Mutating a nanobody against a cupin protein

The target is the Cupin 2 conserved barrel domain protein from Dethiosulfovibrio.

Target sequence: MKDLFVDYSGVRPRLDNGDMVQKVLARGGKLMLAETAFPKKGAVLPDHSHDHEQVTYMVKGRLLFSVEGVRREIGPGDSVYIPANAVHGARVLEDGTVAVDAFTPQREDFLE

Starting nanobody (the binder), numbered sequentially along the chain: EVQLVESGGGLVQAGGSLRLSCVASGILSRFHILAWYRQPPGNERDWVATISRRSPVYADSVKGRFTVSRDNAKNTLYLQMNSLEPEDTATYYCWDLSRQIWGQGTLVTVSS

The predicted pose of the binder on its target:
């Protein structure tokens, strides 16, 4: 049975590797919301792509974010649209940076 | 702990071909997003190609010459490299974006 409401306190990380802690939040149908926390400044998410469209929303901290070679610093309240298959990456500029990503379709690789 | 191991690198003359393999010690789900990168001598690691559920995506510098594929039954990612040029000389790495893990690399040297 899938719950429509997700209590954050009960969410376990799908990935926790010292550089990032990633949690799948609410999801259903064509939509998935995920949170990525970066404990330490200087972590790098290498340029990559996927066929999912993505919107990233900055909760706290700061990223140097790139999409198809265009680089911008983004901080709390900012958002970024990443088209399907667009090459994107990020460098973490502050300790404790947190972003939320929306994907369509769902990132099935996050569900193991 | 899943590990990725690249092989198939070596010395090849310009115009030649090589096929690289990346074997995972665990299951590569069809949903995993996998990629090849390369690091030319004295340079940073550059994205080469990504494969997910659907059509692969390639860096402009390798389009038409390189083909990425996967064999899920063998937990293996491949990179077919044709029409090699001296500028393709690099250590080639595979990367599992879904798990955020790197292989150890395999050296490709293209002589003129």
């Amino acid at each position: 049975m899938k719950d429509l409401f997700v209590d954050y306190s009960g969410v376990r990380p799908r990935l926790d590797n010292g550089d990032m802690v990633q949690k799948v939040l609410a999801r259903g149908g064509k939509l998935m919301l995920a949170e990525t926390a970066f404990p330490k400044k200087g972590a790098v998410l290498p340029d990559h792509s996927h066929d999912h469209e993505q919107v990233t929303y900055m909760v706290k901290g700061r990223l140097l974010f790139s999409v198809e070679g265009v680089r911008r610093e983004i901080g709390p309240g900012d958002s970024v649209y990443i088209p399907a298959n667009a090459v994107h990456g990020a460098r973490v500029l502050e300790d404790g940076t947190v972003a939320v990503d929306a994907f369509t379709p769902q990132r099935e690789d996050f569900l193991e | 702990e899943v590990q990725l191991v690249e092989s198939g690198g070596g010395l090849v003359q310009a115009g030649g071909s090589l096929r690289l393999s990346c074997v995972a010690s665990g299951i590569l789900s069809r949903f995993h997003i996998l990629a090849w990168y390369r690091q030319p001598p004295g340079n940073e690691r550059d994205w080469v190609a990504t494969i997910s559920r659907r059509s692969p995506v390639y860096a402009d510098s390798v389009k038409g010459r390189f083909t990425v594929s996967r064999d899920n039954a063998k937990n293996t990612l491949y990179l077919q490299m044709n029409s090699l040029e001296p500028e393709d000389t690099a250590t080639y790495y595979c990367w599992d974006l879904s798990r955020q893990i790197w292989g150890q690399g395999t050296l490709v040297t293209v002589s003129s």

All structures and binding outcomes here come from computation, not measurement.

What happens if the binder takes S to M at position 52, W to Y at position 95 and S to N at position 98?

Prediction: The variant is far less likely to bind, by the model, and the start remains the working design. Originally, S52 in CDR2 grazes target D51. In CDR3, W95 rests against target P46 and H48, while S98 hydrogen-bonds to target R14 and D109. The variant has no reliable pose, so the cause is unclear.

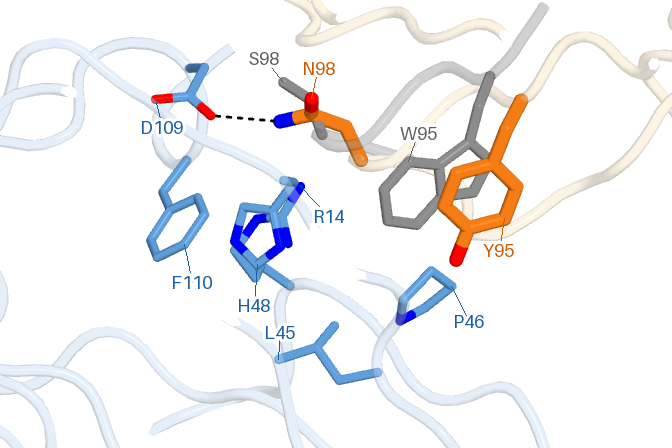
S to N at position 98 and W to Y at position 95 near target R14, P46, H48 and D109, with old side chains gray, new ones orange and target residues blue. In every panel, a dashed line is a polar contact in that particular model; some don't hold up in repeat predictions, and the text doesn't count them.

How does T to F at position 50 fare with W to Q at position 95?

Prediction: The pair is computed to be highly unfavorable. The model cannot place this variant with confidence. Phenylalanine cannot make the hydrogen bond from binder T50 in CDR2 to target S49, and glutamine lacks the broad ring of W95; either loss could matter.

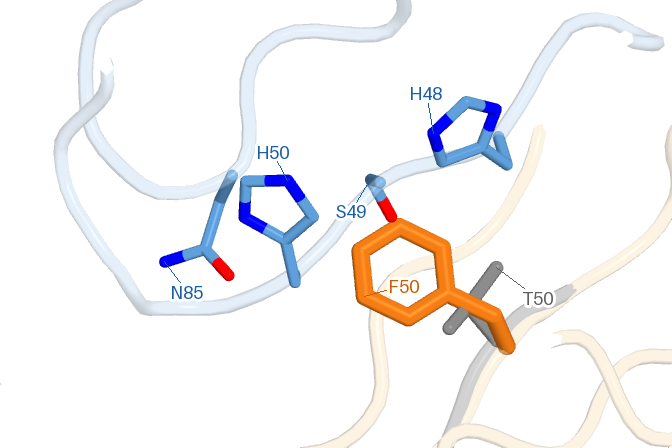
T to F at position 50, laid onto the earlier pose, near target H48, S49 and H50.

What about I to F at position 33 and T to I at position 50?

Prediction: This is predicted to destabilize the complex. In CDR1, binder F33 keeps contact with target H50 and D109 but trades R107 for H52. Binder I50 touches target H48 and V87, giving up the hydrogen bond to S49. Binder D46 also comes close to the like-charged target D47. The added hydrophobic bulk apparently does not make up for these polar costs.

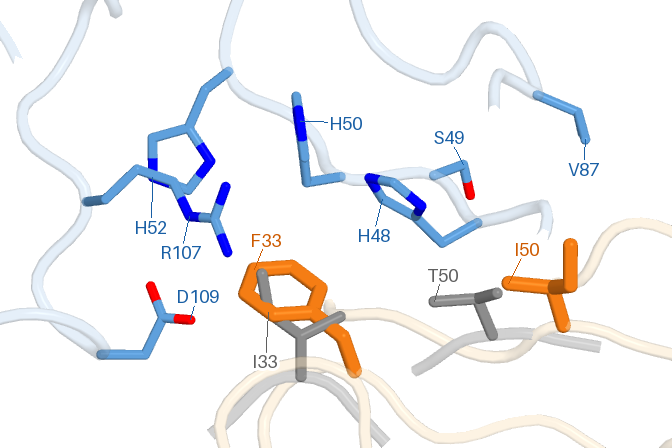
I to F at position 33 and T to I at position 50, with target S49, H50, H52 and R107.

What follows from F to H at position 31 and L to E at position 97?

Prediction: The variant is more likely to bind, by the model, and becomes the working design. In CDR1, F31 lay against target E108 and D109; histidine keeps those contacts, hydrogen-bonds to E108 and reaches E112. In CDR3, L97 only leaned on target H48, whereas glutamate also hydrogen-bonds to it and forms a salt bridge with target R107. Both polar replacements seem to suit their charged surroundings, even though binder R53 loses its salt bridge to target E108. Their shares cannot be separated.

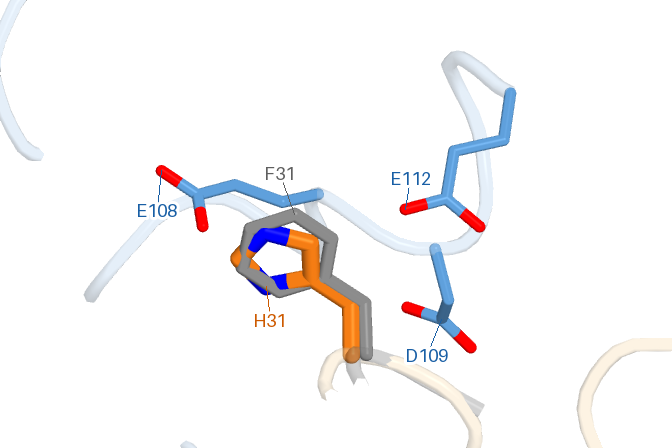
F to H at position 31, beside target E108, D109 and E112.

With H31 and E97 in place, what do V to T at position 57 and E to R at position 97 do?

Prediction: They are computed to be unfavorable. In CDR2, binder T57 stays against target N85 and hydrogen-bonds to target S49, while binder T50 loses that bond. Binder R97 still bonds to target H48 and reaches L45, but puts a positive charge near R107. Turning a salt bridge into repulsion is the likeliest cost.

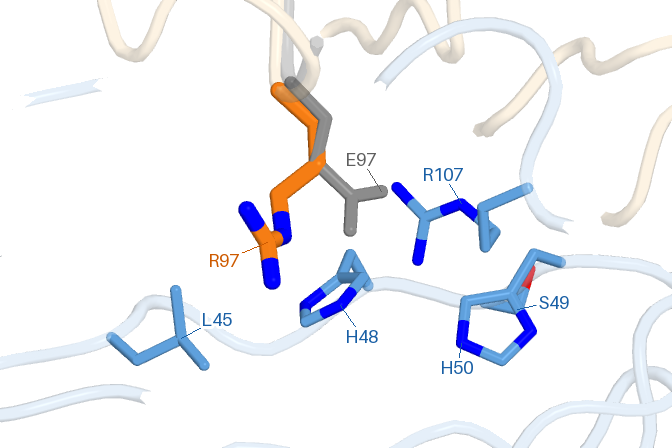
E to R at position 97, near target L45, H48 and R107.

How does the binder respond to I to F at position 33, V to F at position 57 and E to L at position 97?

Prediction: The set is predicted to destabilize the complex severely. Binder F33 again swaps target R107 for H52, also touching D109, and F57 meets only target N85, as valine did. Leucine still touches target H48 but loses glutamate's hydrogen bond and salt bridge. With the bond from binder T50 to target S49 gone too, lost polar pairing is a plausible explanation.

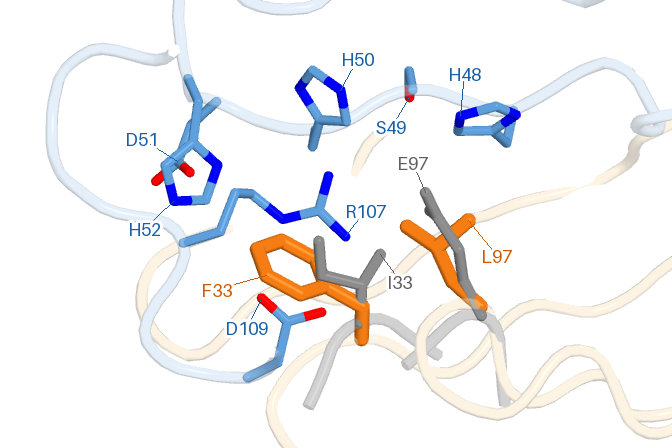
I to F at position 33 and E to L at position 97, with target H48, H50, H52 and R107.

What comes of V to T at position 57, E to Q at position 97 and Q to A at position 100?

Prediction: The variant is about as likely to bind, by the model, so the working design stays. Binder T57 remains against target N85. Q97 replaces the salt bridge with hydrogen bonds to target R107 and the backbone of S49, suggesting that a neutral polar group can serve here. In CDR3, Q100 rested on target L15 and M20, which alanine only skims.

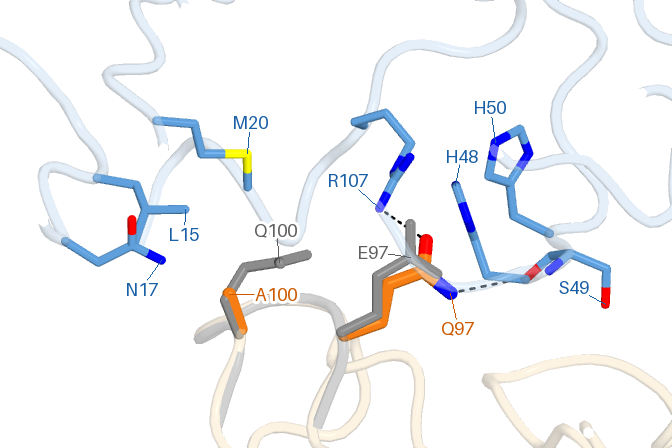
E to Q at position 97 and Q to A at position 100, with target L15, M20, S49 and R107.

What if the mutations are S to N at position 52 and Q to N at position 100?

Prediction: These are computed to be strongly unfavorable. Binder N52 presses more closely on target D51 than serine did, while the shorter N100 withdraws from target L15 and M20. Alanine withdrew similarly in a neutral trial, which casts some suspicion on position 52, but the contacts do not explain so large a drop.

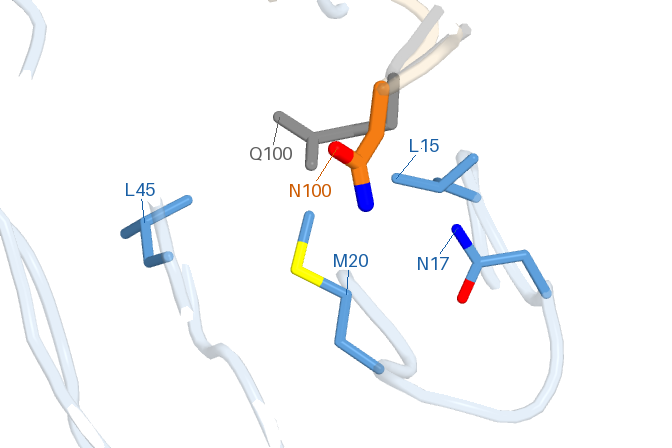
Q to N at position 100, near target L15, N17 and M20.

Where do R to K at position 53, R to Y at position 54 and R to Y at position 99 lead?

Prediction: The binder is much less likely to bind, by the model. In CDR2, K53 gains a salt bridge with target E108, but Y54 loses arginine's salt bridge with target D51, though it still touches that residue and bonds through backbone. In CDR3, position 99 remains at the fringe of the interface. Binder H32 also loses its hydrogen bond to target E112. The new charge pair apparently cannot offset these losses.

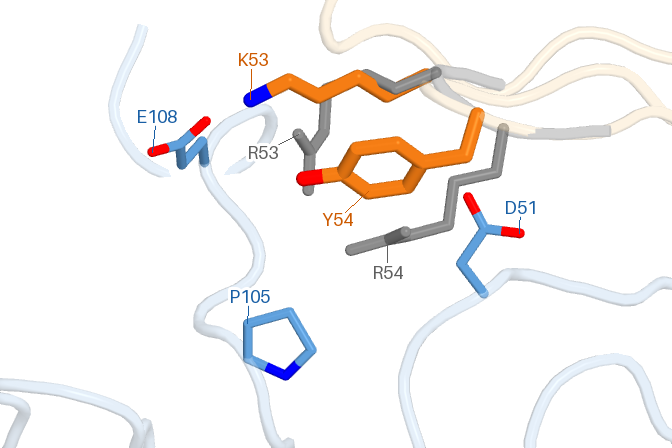
R to Y at position 54 and R to K at position 53, with target D51, P105 and E108.

What is the effect of I to L at position 33, R to Q at position 54 and E to R at position 97?

Prediction: A large destabilization of the complex is predicted. No dependable pose emerges, so any reason is tentative. The mutations reshape the side chain beside target H50 and remove the charges that paired with target D51 and R107, and arginine at 97 could again repel R107.

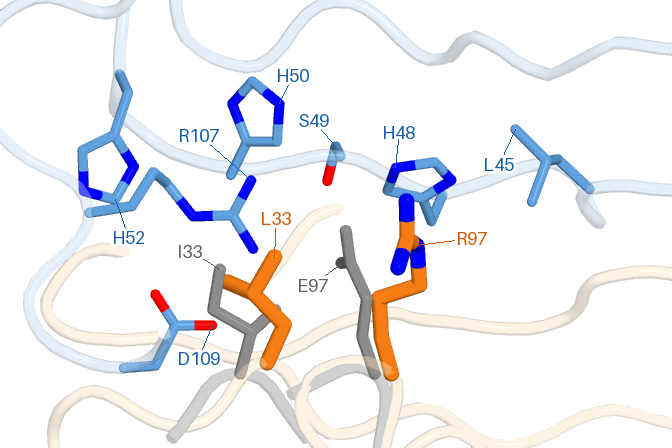
I to L at position 33 and E to R at position 97, near target H48, H50 and R107.

How do S to K at position 52 and Q to F at position 100 work together?

Prediction: The combination is computed to be very unfavorable. Binder F100 keeps target L15 and M20 and adds L45. K52 reaches target H50, forms a salt bridge with D51 and hydrogen-bonds to N85. Meanwhile, binder W47 leaves target V87, T50 loses its bond to target S49, and R54 fits less closely against target D51. The long lysine may gain its contacts by displacing its neighbors.

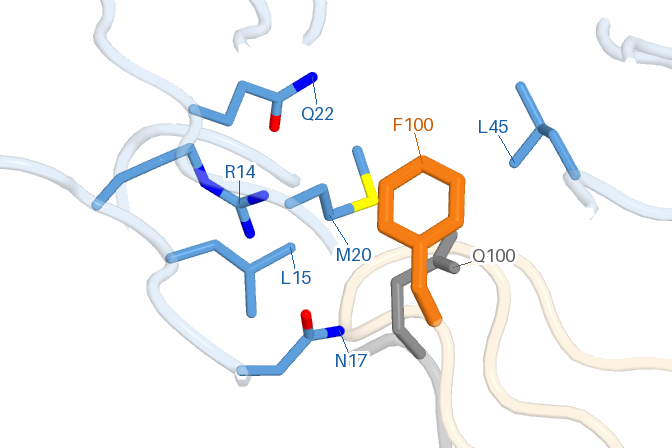
Q to F at position 100, among target L15, M20 and L45.

What results from H to Y at position 31, I to W at position 33 and S to H at position 98?

Prediction: By the model, this variant is far less likely to bind. Its pose is too uncertain to read. Every mutation enlarges a side chain at the interface, so crowding is possible near target E108, H50 or D109, where the small binder S98 was hydrogen-bonded.

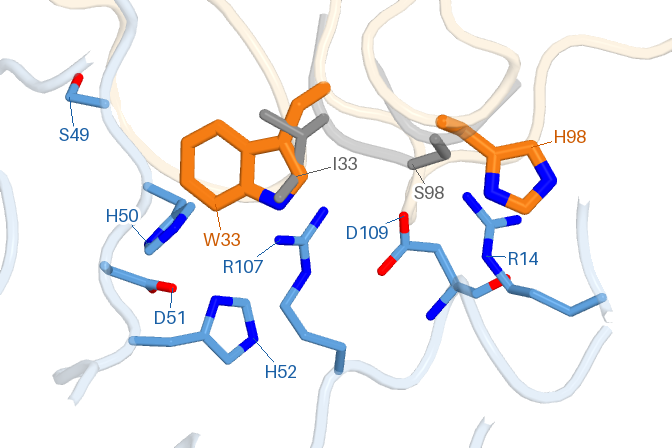
I to W at position 33 and S to H at position 98, near target R14, H50 and D109.

What happens with S to D at position 52, V to T at position 57 and Q to E at position 100?

Prediction: They are predicted to destabilize the complex. Binder E100 touches target L15 and M20 as glutamine did, and T57 adds a hydrogen bond to target S49. D52 bonds to the backbone of target D51 but sets two negative charges together, and binder R54 loses its salt bridge there. That disruption is a likely cost, as may be a charge against the hydrophobic L15 and M20.

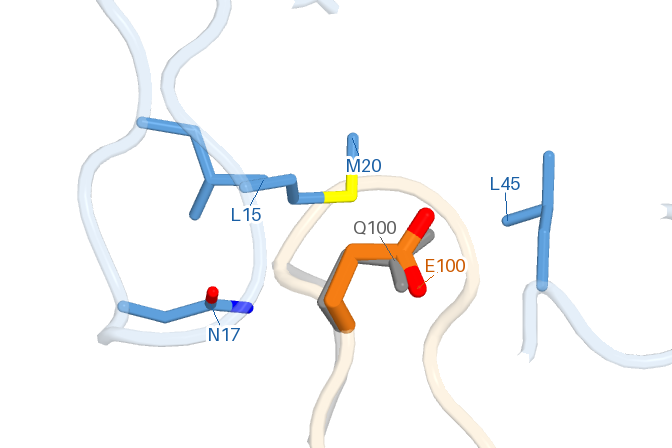
Q to E at position 100, near target L15 and M20.

And V to T at position 57 with Q to M at position 100?

Prediction: The pair is computed to be roughly neutral, and neither mutation is kept. Binder T57 again bonds to target S49, and M100 extends glutamine's contacts to target L45. The chemistry looks compatible, but extra contacts need not improve a prediction.

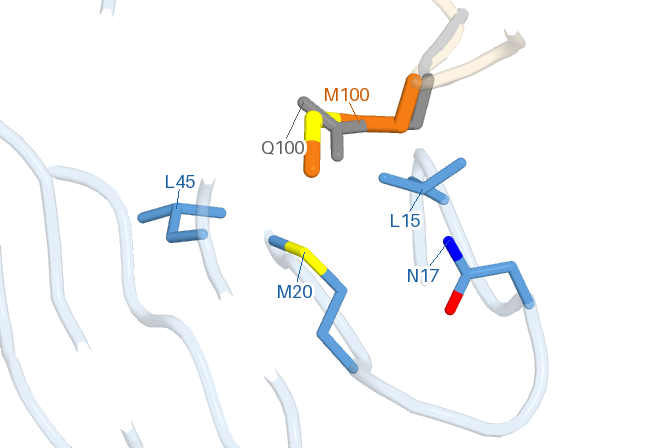
Q to M at position 100, with target L15, M20 and L45.

What do R to I at position 30, P to A at position 56 and Q to F at position 100 bring?

Prediction: They are predicted to stabilize the complex, and all enter the working design. Positions 30 in CDR1 and 56 in CDR2 have no lasting target contact before or after. Binder F100 covers target L15, M20 and L45, a hydrophobic patch suited to its ring. Binder S52 and R54 gain backbone-mediated hydrogen bonds with target D51, perhaps because removing proline lets CDR2 adjust, while E97 loses its hydrogen bond to target H48. No mutation can take sole credit, but F100 appearing here suggests that K52 caused the earlier drop.

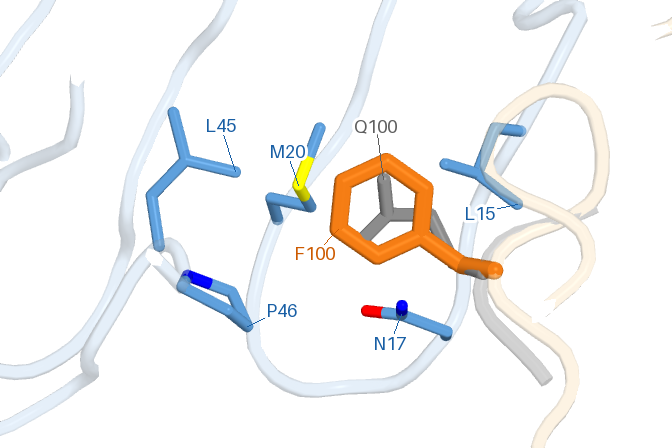
Q to F at position 100, with target L15, M20, L45 and P46.

From there, what about I to L at position 33, T to D at position 50 and F to W at position 100?

Prediction: The variant is less likely to bind, by the model. Binder L33 adds target R107, D50 bonds to both the side chain and backbone of target S49, and W100 extends to target P46. Binder S52 sits less closely against target D51. Burying a charge at position 50 may be costly, but the contacts give no clear explanation.

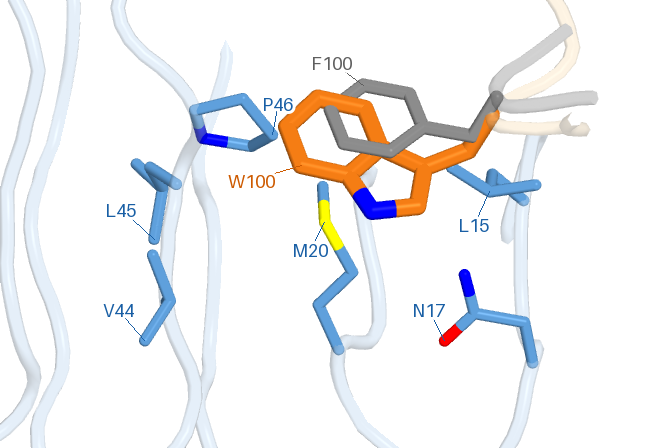
F to W at position 100, beside target L15, M20, L45 and P46.

How do S to H at position 52, R to S at position 53 and E to L at position 97 fare?

Prediction: They are computed to be markedly unfavorable. Binder H52 still bonds to target D51, and S53 gives up only a faint contact with it. However, L97 forfeits the salt bridge to target R107, and binder R54 and S55 lose hydrogen bonds to target D51 and N85. The missing charge and a disturbed CDR2 may both contribute.

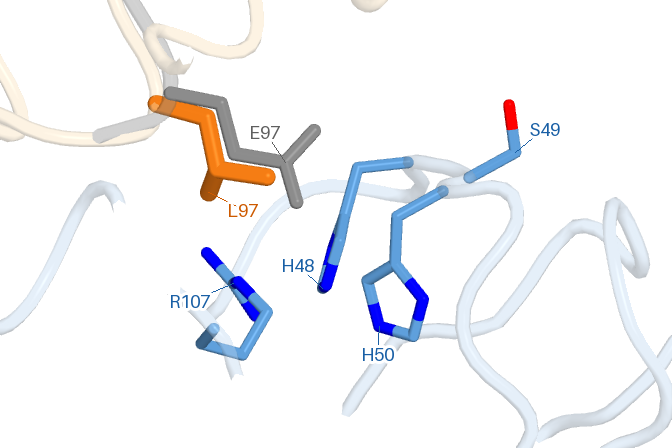
E to L at position 97, near target H48 and R107.

The best design carries I30, H31, A56, E97 and F100. It is far more likely to bind than the start, by the model, and its predicted interface is confident.

Final sequence: EVQLVESGGGLVQAGGSLRLSCVASGILSIHHILAWYRQPPGNERDWVATISRRSAVYADSVKGRFTVSRDNAKNTLYLQMNSLEPEDTATYYCWDESRFIWGQGTLVTVSS

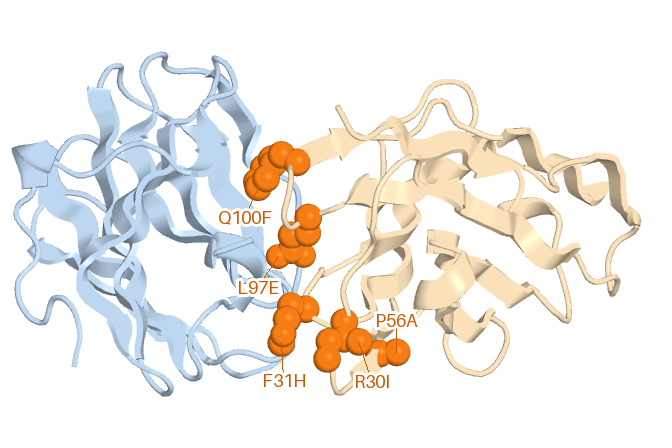
The whole final complex, with the target pale blue, the binder pale orange and side chains that differ from the start as orange spheres.

For this target, the predictions favor polar partners for its charged residues. Binder S29, H31 and H32 meet the acidic E108, D109 and E112, and the small binder S98 bonds to target R14 and D109. Position 97 suits glutamate, or possibly glutamine, facing target R107. Along the target's loop from S49 to D51, the favored binder residues are threonine at 50, serine at 52 and arginine at 54.

Hydrophobic side chains belong in particular places: binder I33 against target H50, W47 against V87, W95 against P46 and H48, and F100 over L15, M20 and L45. Position 57, beside target N85, appears to accept valine or threonine.

The predictions disfavor arginine or a return to leucine at 97, larger or charged side chains at 52, aromatic rings at 33, and replacing T50, R54, W95 or S98. Because these mutations all came in combinations, each caution is an inference.